Substitutions in a minibinder against a Novosphingobium LprI family protein

The target was a lysozyme inhibitor LprI family protein from Novosphingobium, or possibly one domain of it. Its site comprised several helices and neighbouring loops. All structures and binding outcomes described here were computed predictions, not measurements.

Target sequence: MGPQTGNVHWGLERSECRRLSELDALLNRTYQSKMRSLSPKDRLSLRDSQRAWLAGLNESCGLGNDAKILDEATSDCFADEVRKRIAQLQQY

Starting 64-residue minibinder: MVYVVESMTTEEPLAIFESEEEAERFLRFLREQGRLPFMEQEPADEVDDDPEALRRTAREFLRQ

Predicted starting complex, target first:
């Protein structure tokens, strides 16, 4: 997410971009690991829960249609919500 | 089951892969571009309007 990857118009420092990318990667790995551990019925429930969570994330944090428009406040909101979701998924 | 890569912020599907490993490569590629993607697993018959276009995107990426 640094300037060399087109991150300048996001308004974020390189370390913040790295933090968001690492959190996104951890969220995705956590979700997939949980999906692999669940019965088919429980996988459908988790997928529905994840869909609802994603919709709420975008509304709660005021994210635009394009992930390229993040500022410091939106970035903090995203990071906080993702960390909470990772913890929830680990207990699911 | 297929692996659908989506944008977290737009919720639009971007590509469909046949394996988790291939989809994870695409996630890494998107993150290097500053995107925030997400992978879903879906039965092939539940994928949205135009699964062929999404499969084509995946094939083009994998040819790189």
């Amino acid at each position: 997410m640094g300037p060399q990857t087109g991150n300048v118009h996001w308004g974020l420092e390189r370390s913040e971009c790295r933090r968001l990318s690492e959190l996104d990667a951890l969220l995705n790995r956590t979700y997939q690991s949980k999906m692999r551990s669940l019965s088919p019925k429980d996988r459908l429930s988790l997928r529905d829960s994840q869909r609802a969570w994603l919709a709420g994330l975008n509304e709660s944090c005021g994210l635009g249609n394009d992930a390229k428009i993040l500022d410091e406040a939106t970035s903090d909101c995203f990071a906080d919500e993702v960390r909470k979701r990772i913890a929830q998924l680990q207990q699911y | 089951m297929v692996y659908v890569v989506e944008s977290m912020t737009t919720e639009e599907p971007l590509a469909i892969f046949e394996s988790e490993e291939e989809a994870e490569r695409f996630l890494r590629f998107l993150r290097e571009q500053g995107r925030l993607p997400f992978m879903e697993q879906e039965p092939a018959d539940e994928v949205d309007d135009d699964p062929e276009a999404l499969r084509r995107t995946a094939r083009e990426f994998l040819r790189q």

Each round applied substitutions to the incumbent, the best design so far, and was judged against it. Substitutions were carried forward only when the variant became the new incumbent.

In round 1, the E11->L, L36->A variant showed poorer predicted binding. Binder loop residue L36 had rested against target L20, D24 and F78, whereas alanine only grazed the surface. At binder position 11, leucine traded a hydrogen bond to target N58 for contacts with target R51 and L54. Lost packing at position 36 was a plausible cause, though neither substitution was isolated.

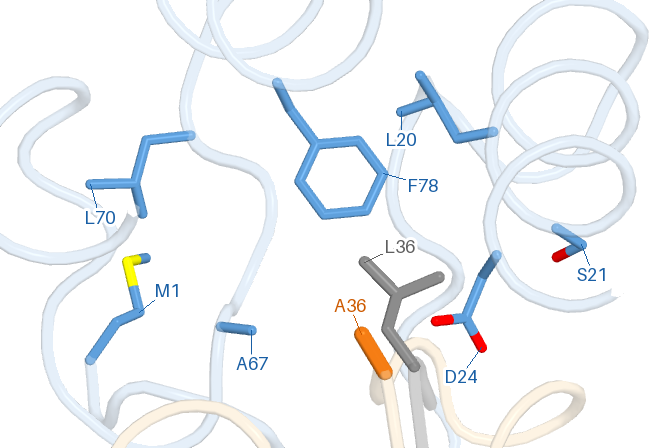
L36->A near target L20, D24 and F78, with the old side chain gray, the new one orange and target residues blue. Each close-up shows one of several predicted models, with close polar atoms joined by dashes; the text counts only contacts that most of the models share.

In round 2, there was reason to expect that E42->K made binding far weaker. No reliable binding arrangement emerged. Binder E42, in strand 3, had only brushed target R47 and R51, so lost contacts did not explain the result, although those arginines may have repelled the lysine.

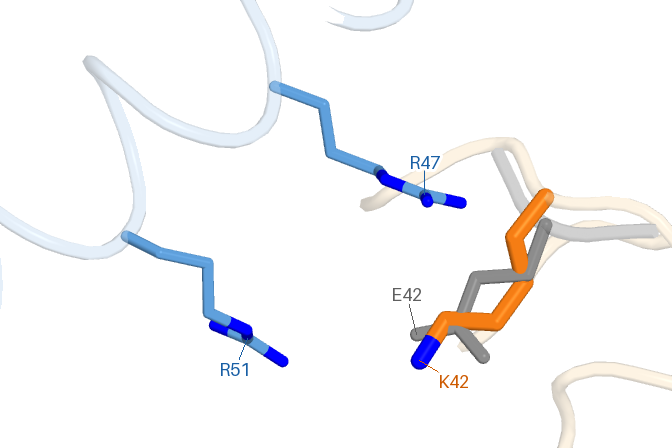
E42->K, overlaid on the incumbent's pose, near target R47 and R51.

In round 3, L36->P was expected to weaken the complex greatly. The binder could not be placed with confidence. Proline probably could not reproduce leucine's packing against target L20, D24 and F78, and its ring may have distorted the loop.

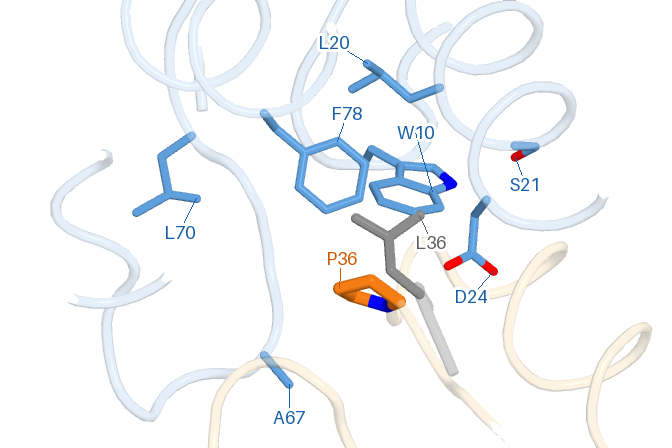
L36->P near target L20, D24 and F78.

Incorporating P37->A and E40->K in round 4 sharply reduced predicted affinity, leaving the binding mode uncertain. In binder strand 3, P37 had scarcely met target D24, while E40 had hydrogen-bonded to target Y31 and lain against target R47. Charge reversal beside that arginine, or loss of proline's rigidity, could have been responsible.

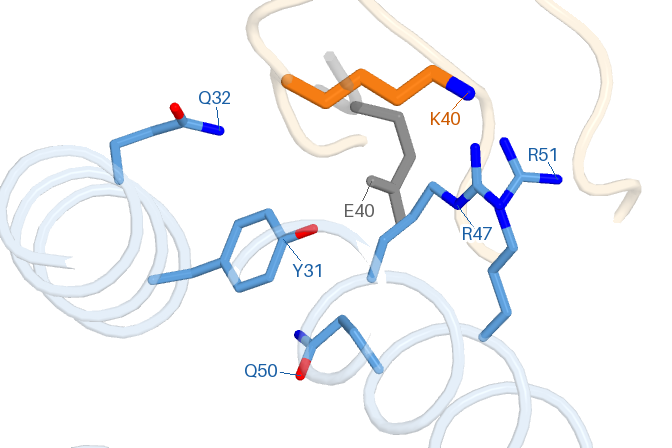
E40->K near target Y31, R47 and R51.

The G34->M, E40->M variant of round 5 showed much poorer predicted binding and gave no dependable complex. Methionine lacked the carboxylate through which binder E40 could engage target Y31. Binder G34 had made little contact, but replacing a loop glycine may also have strained the backbone.

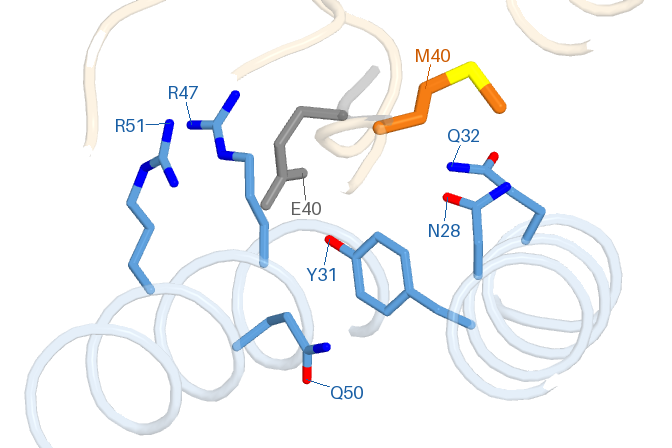
E40->M, overlaid on the incumbent's pose, near target Y31 and R47.

In round 6, there was reason to expect that E6->D with Q41->Y made binding far weaker. Binder E6, in strand 1, had formed a salt bridge with target R51, and binder Q41, in strand 3, a hydrogen bond with target Q32. Aspartate may have been too short or tyrosine too bulky, but the variant's placement was too uncertain to tell.

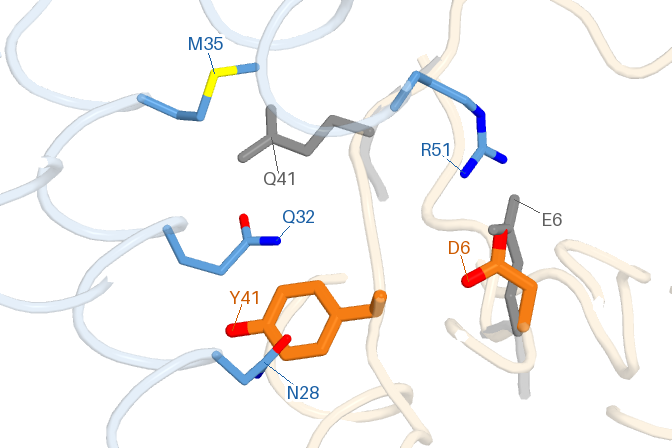
Q41->Y and E6->D, overlaid on the incumbent's pose, near target Q32 and R51.

In round 7, R31->H, Q33->T and L36->V were together expected to weaken the complex greatly. No clear binding mode remained. In binder helix 1, R31 had formed a salt bridge with target D24, while Q33 had made no lasting contact. The shorter, mostly neutral histidine probably gave up that bridge, and valine may have fallen short of target L20 and F78.

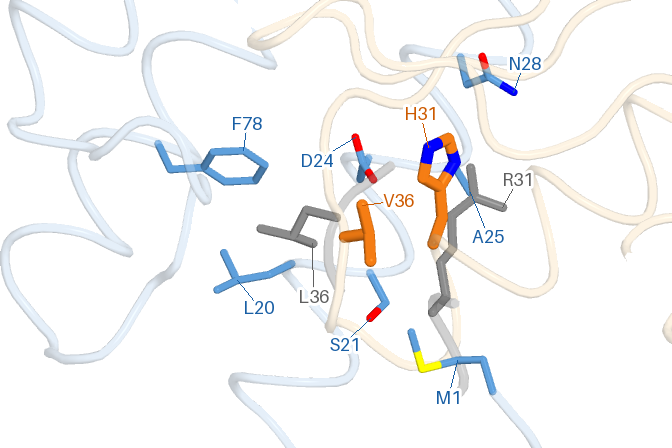
R31->H and L36->V near target L20, D24 and F78.

Incorporating R35->W and F38->D in round 8 sharply reduced predicted affinity, and the interface was unresolved. Binder loop residue R35 had lacked a steady partner, but F38, in strand 3, had nestled among target L27, Y31, Q50 and L54. Burying a charge in that largely nonpolar patch was probably costly, although the tryptophan may have contributed.

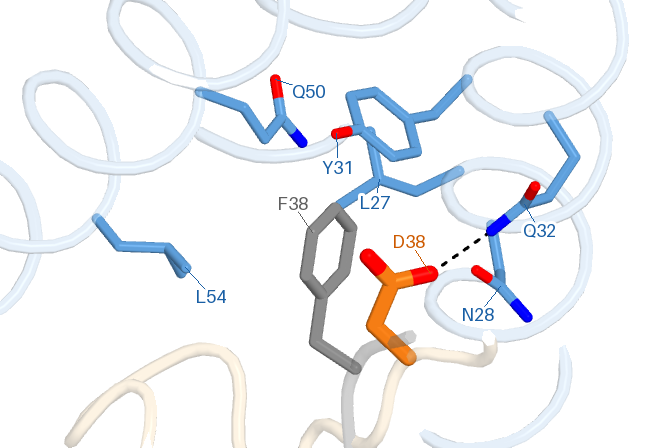
F38->D near target L27, Y31, Q50 and L54.

The E11->N, F38->Q, Q41->I variant of round 9 showed much poorer predicted binding and could not be positioned reliably. It removed the aromatic ring at binder position 38 and replaced side chains that had hydrogen-bonded to target N58 and Q32. The individual costs could not be separated.

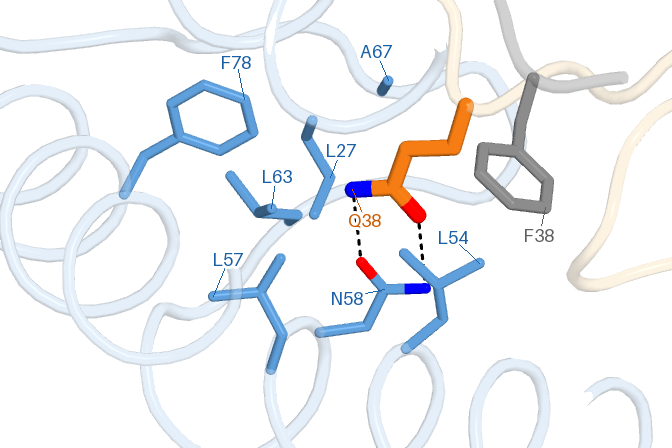
F38->Q near target L27, L54 and F78.

In round 10, there was reason to expect that E11->Q made binding stronger, and this variant became the incumbent. Glutamine packed against target L54 instead of hydrogen-bonding to target N58, while binder T9 gained a backbone hydrogen bond with that asparagine. A neutral side chain may have suited the neighbouring leucine better and let the loop settle.

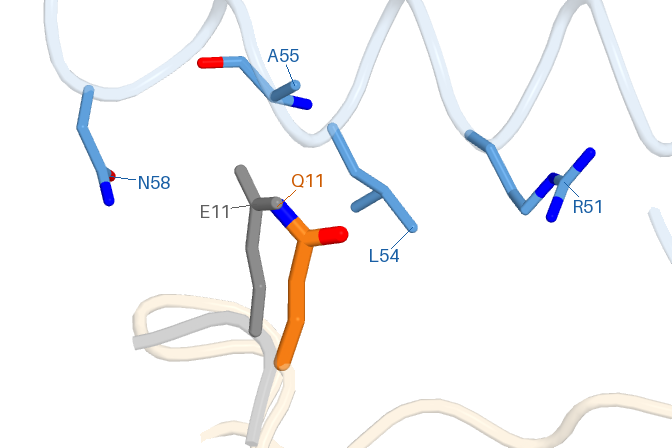
E11->Q near target L54 and N58.

In round 11, F38->L was expected to weaken the complex greatly. No convincing arrangement replaced the one in which phenylalanine had met target L27, Y31, Q50 and L54. Since leucine is also hydrophobic, this patch apparently needed the ring's size or flat shape.

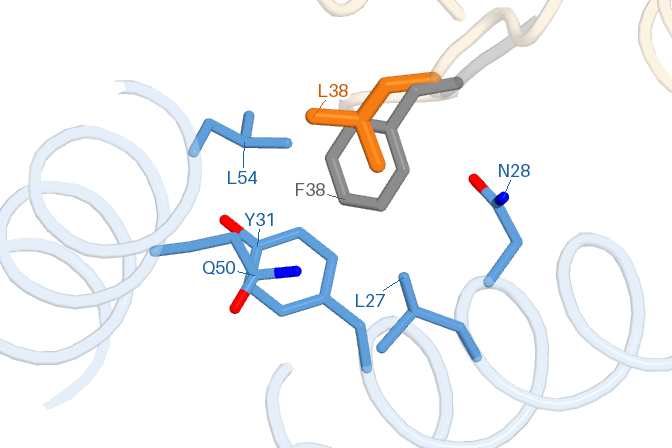
F38->L near target L27, Y31, Q50 and L54.

Incorporating R35->I, L36->N and P37->N in round 12 sharply reduced predicted affinity and left the binder's placement in doubt. Of these binder residues, only L36 had made substantial contact, with target L20, D24, I69 and F78. Polar asparagine probably suited that mostly hydrophobic surface poorly, though the loop may also have changed shape.

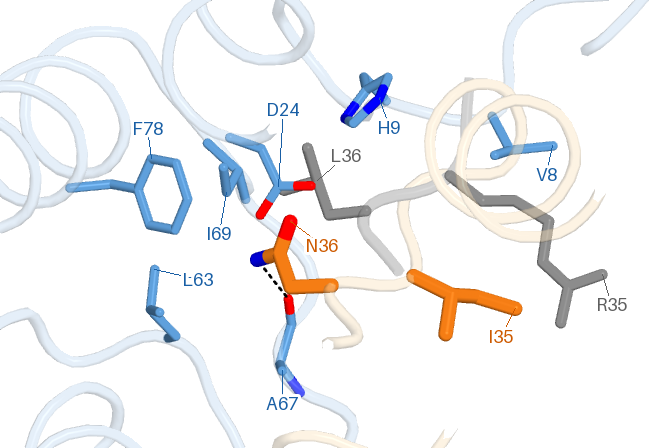
L36->N and R35->I near target D24, I69 and F78.

The Q11->R variant of round 13 showed essentially unchanged predicted binding and was not retained. Arginine kept the packing against target L54 and reached target A55, but formed no salt bridge, suggesting that its charge offered little here.

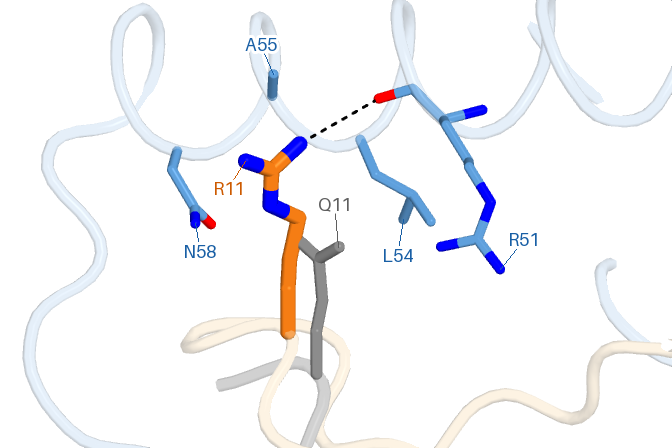
Q11->R near target L54 and A55.

In round 14, there was reason to expect that E20->R made binding weaker. Binder E20, in helix 1, had formed a salt bridge with target R36. Arginine put a like charge there instead, which apparently outweighed its new hydrogen bond to target Q32.

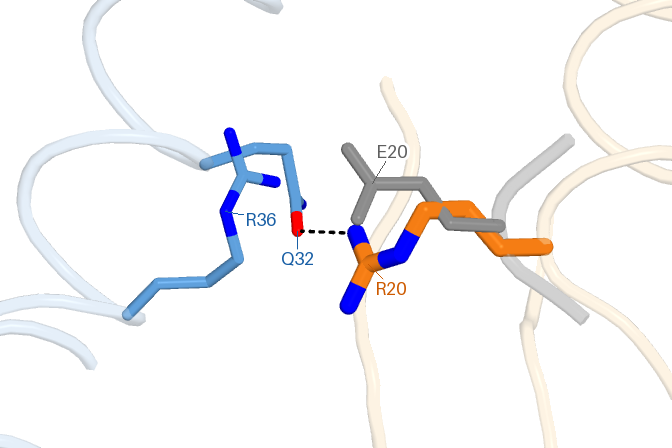
E20->R near target Q32 and R36.

In round 15, T9->N, E42->Q and E46->D were expected to leave the complex about as stable, and the incumbent stood. Binder N9 kept contacts with target N58 and A67, and binder Q42 still skimmed target R47. Shortening binder loop residue 46 removed its salt bridge with that arginine. New hydrogen bonds, from binder Q11 to target R51 and from the binder P37 backbone to target N28, may have compensated.

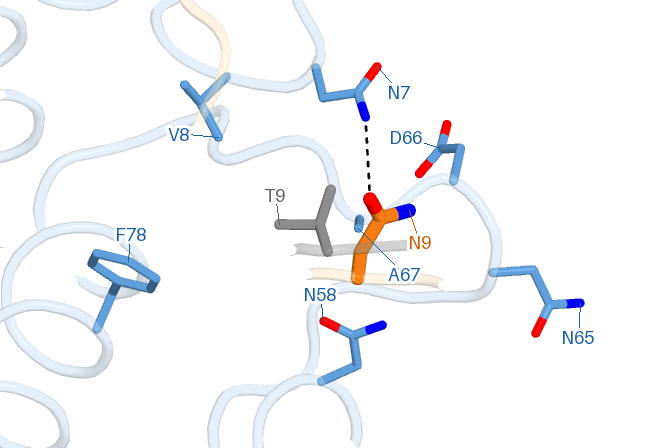
T9->N near target N58, N65 and A67.

Incorporating L27->F, R31->W and Q33->Y in round 16 boosted predicted affinity, and all three helix 1 substitutions entered the incumbent. Binder F27 lay against target D24, A25 and N28, where leucine had made only glancing contact. Binder W31 replaced the salt bridge to target D24 with a hydrogen bond and covered target L20, S21 and F78, taking over some packing from binder L36. Binder Y33 merely grazed target P3. Broader aromatic packing was the likely benefit, but no single substitution could be credited.

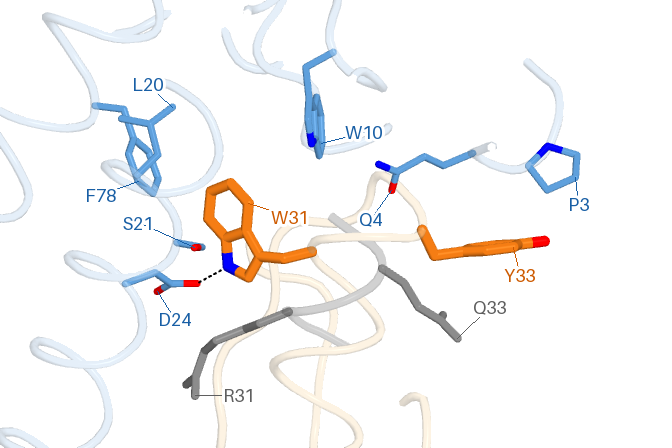
R31->W and Q33->Y near target P3, L20, S21, D24 and F78.

The E40->K variant of round 17 showed much poorer predicted binding, with no well-defined complex. In the incumbent, binder E40 had hydrogen-bonded to target Y31 and formed salt bridges with target R47 and R51. Lysine probably turned that attraction into repulsion, and here, unlike in round 4, it acted alone.

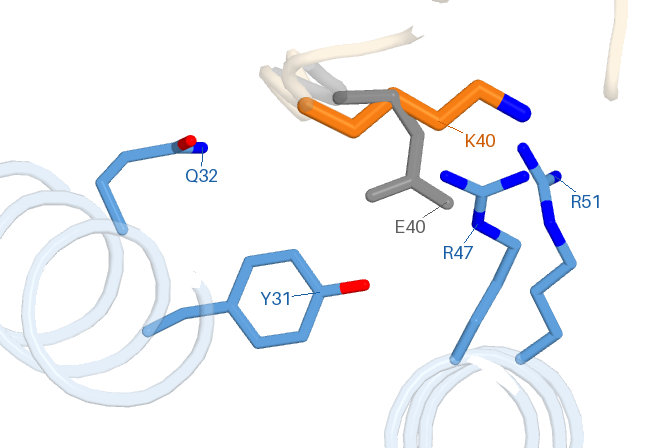
E40->K, overlaid on the incumbent's pose, near target Y31, R47 and R51.

In round 18, there was reason to expect that S7->L with T9->V made binding stronger, and both were kept. Binder position 7, in strand 1, had no persistent target contact before or after. Binder V9 lost threonine's hydrogen bonds but packed against target N58, L63, N65 and A67. A better nonpolar fit or an indirect effect of the leucine was possible, and the contacts did not settle which.

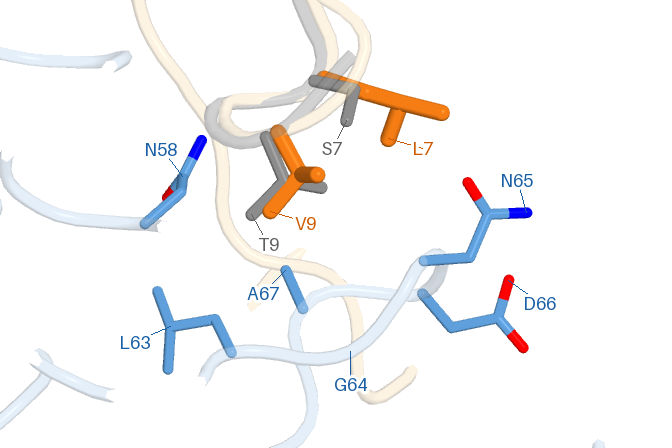
T9->V and S7->L with target N58, L63, N65 and A67.

The best design overall came from round 18 and carried S7->L, T9->V, E11->Q, L27->F, R31->W and Q33->Y. It was predicted to bind far better than the starting design, with a confidently modelled interface.

Final sequence: MVYVVELMVTQEPLAIFESEEEAERFFRFLWEYGRLPFMEQEPADEVDDDPEALRRTAREFLRQ

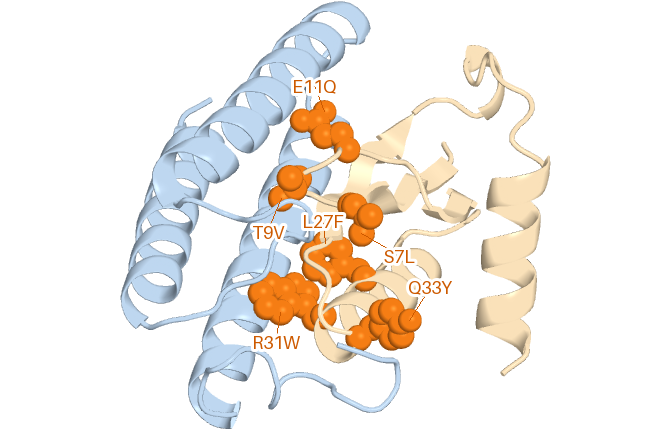
The whole final complex, with the target pale blue, the binder pale orange and side chains that differ from the start as orange spheres.

The predictions favored a binder with aromatic and aliphatic packing supported by acidic side chains. Binder position 38 called for phenylalanine against target Y31, Q50 and L54, and position 36 fared best as leucine. Binder F27 and W31 covered the helix around target D24, while binder V9 met the target L63 to A67 loop, although each arrived with other substitutions. Binder M8, never varied, added packing against target L54 and F78.

Among polar residues, the predictions favored glutamate at binder position 40, facing target Y31 and R47, and at position 20, facing target R36. Neutral glutamine was preferred to glutamate at binder position 11. Binder E6 and Q41, paired with target R51 and Q32, also appeared worth keeping, on less direct evidence. The changes to avoid were positive charges at binder positions 20, 40 and 42, near the target's arginines, and smaller or polar replacements for binder L36 and F38.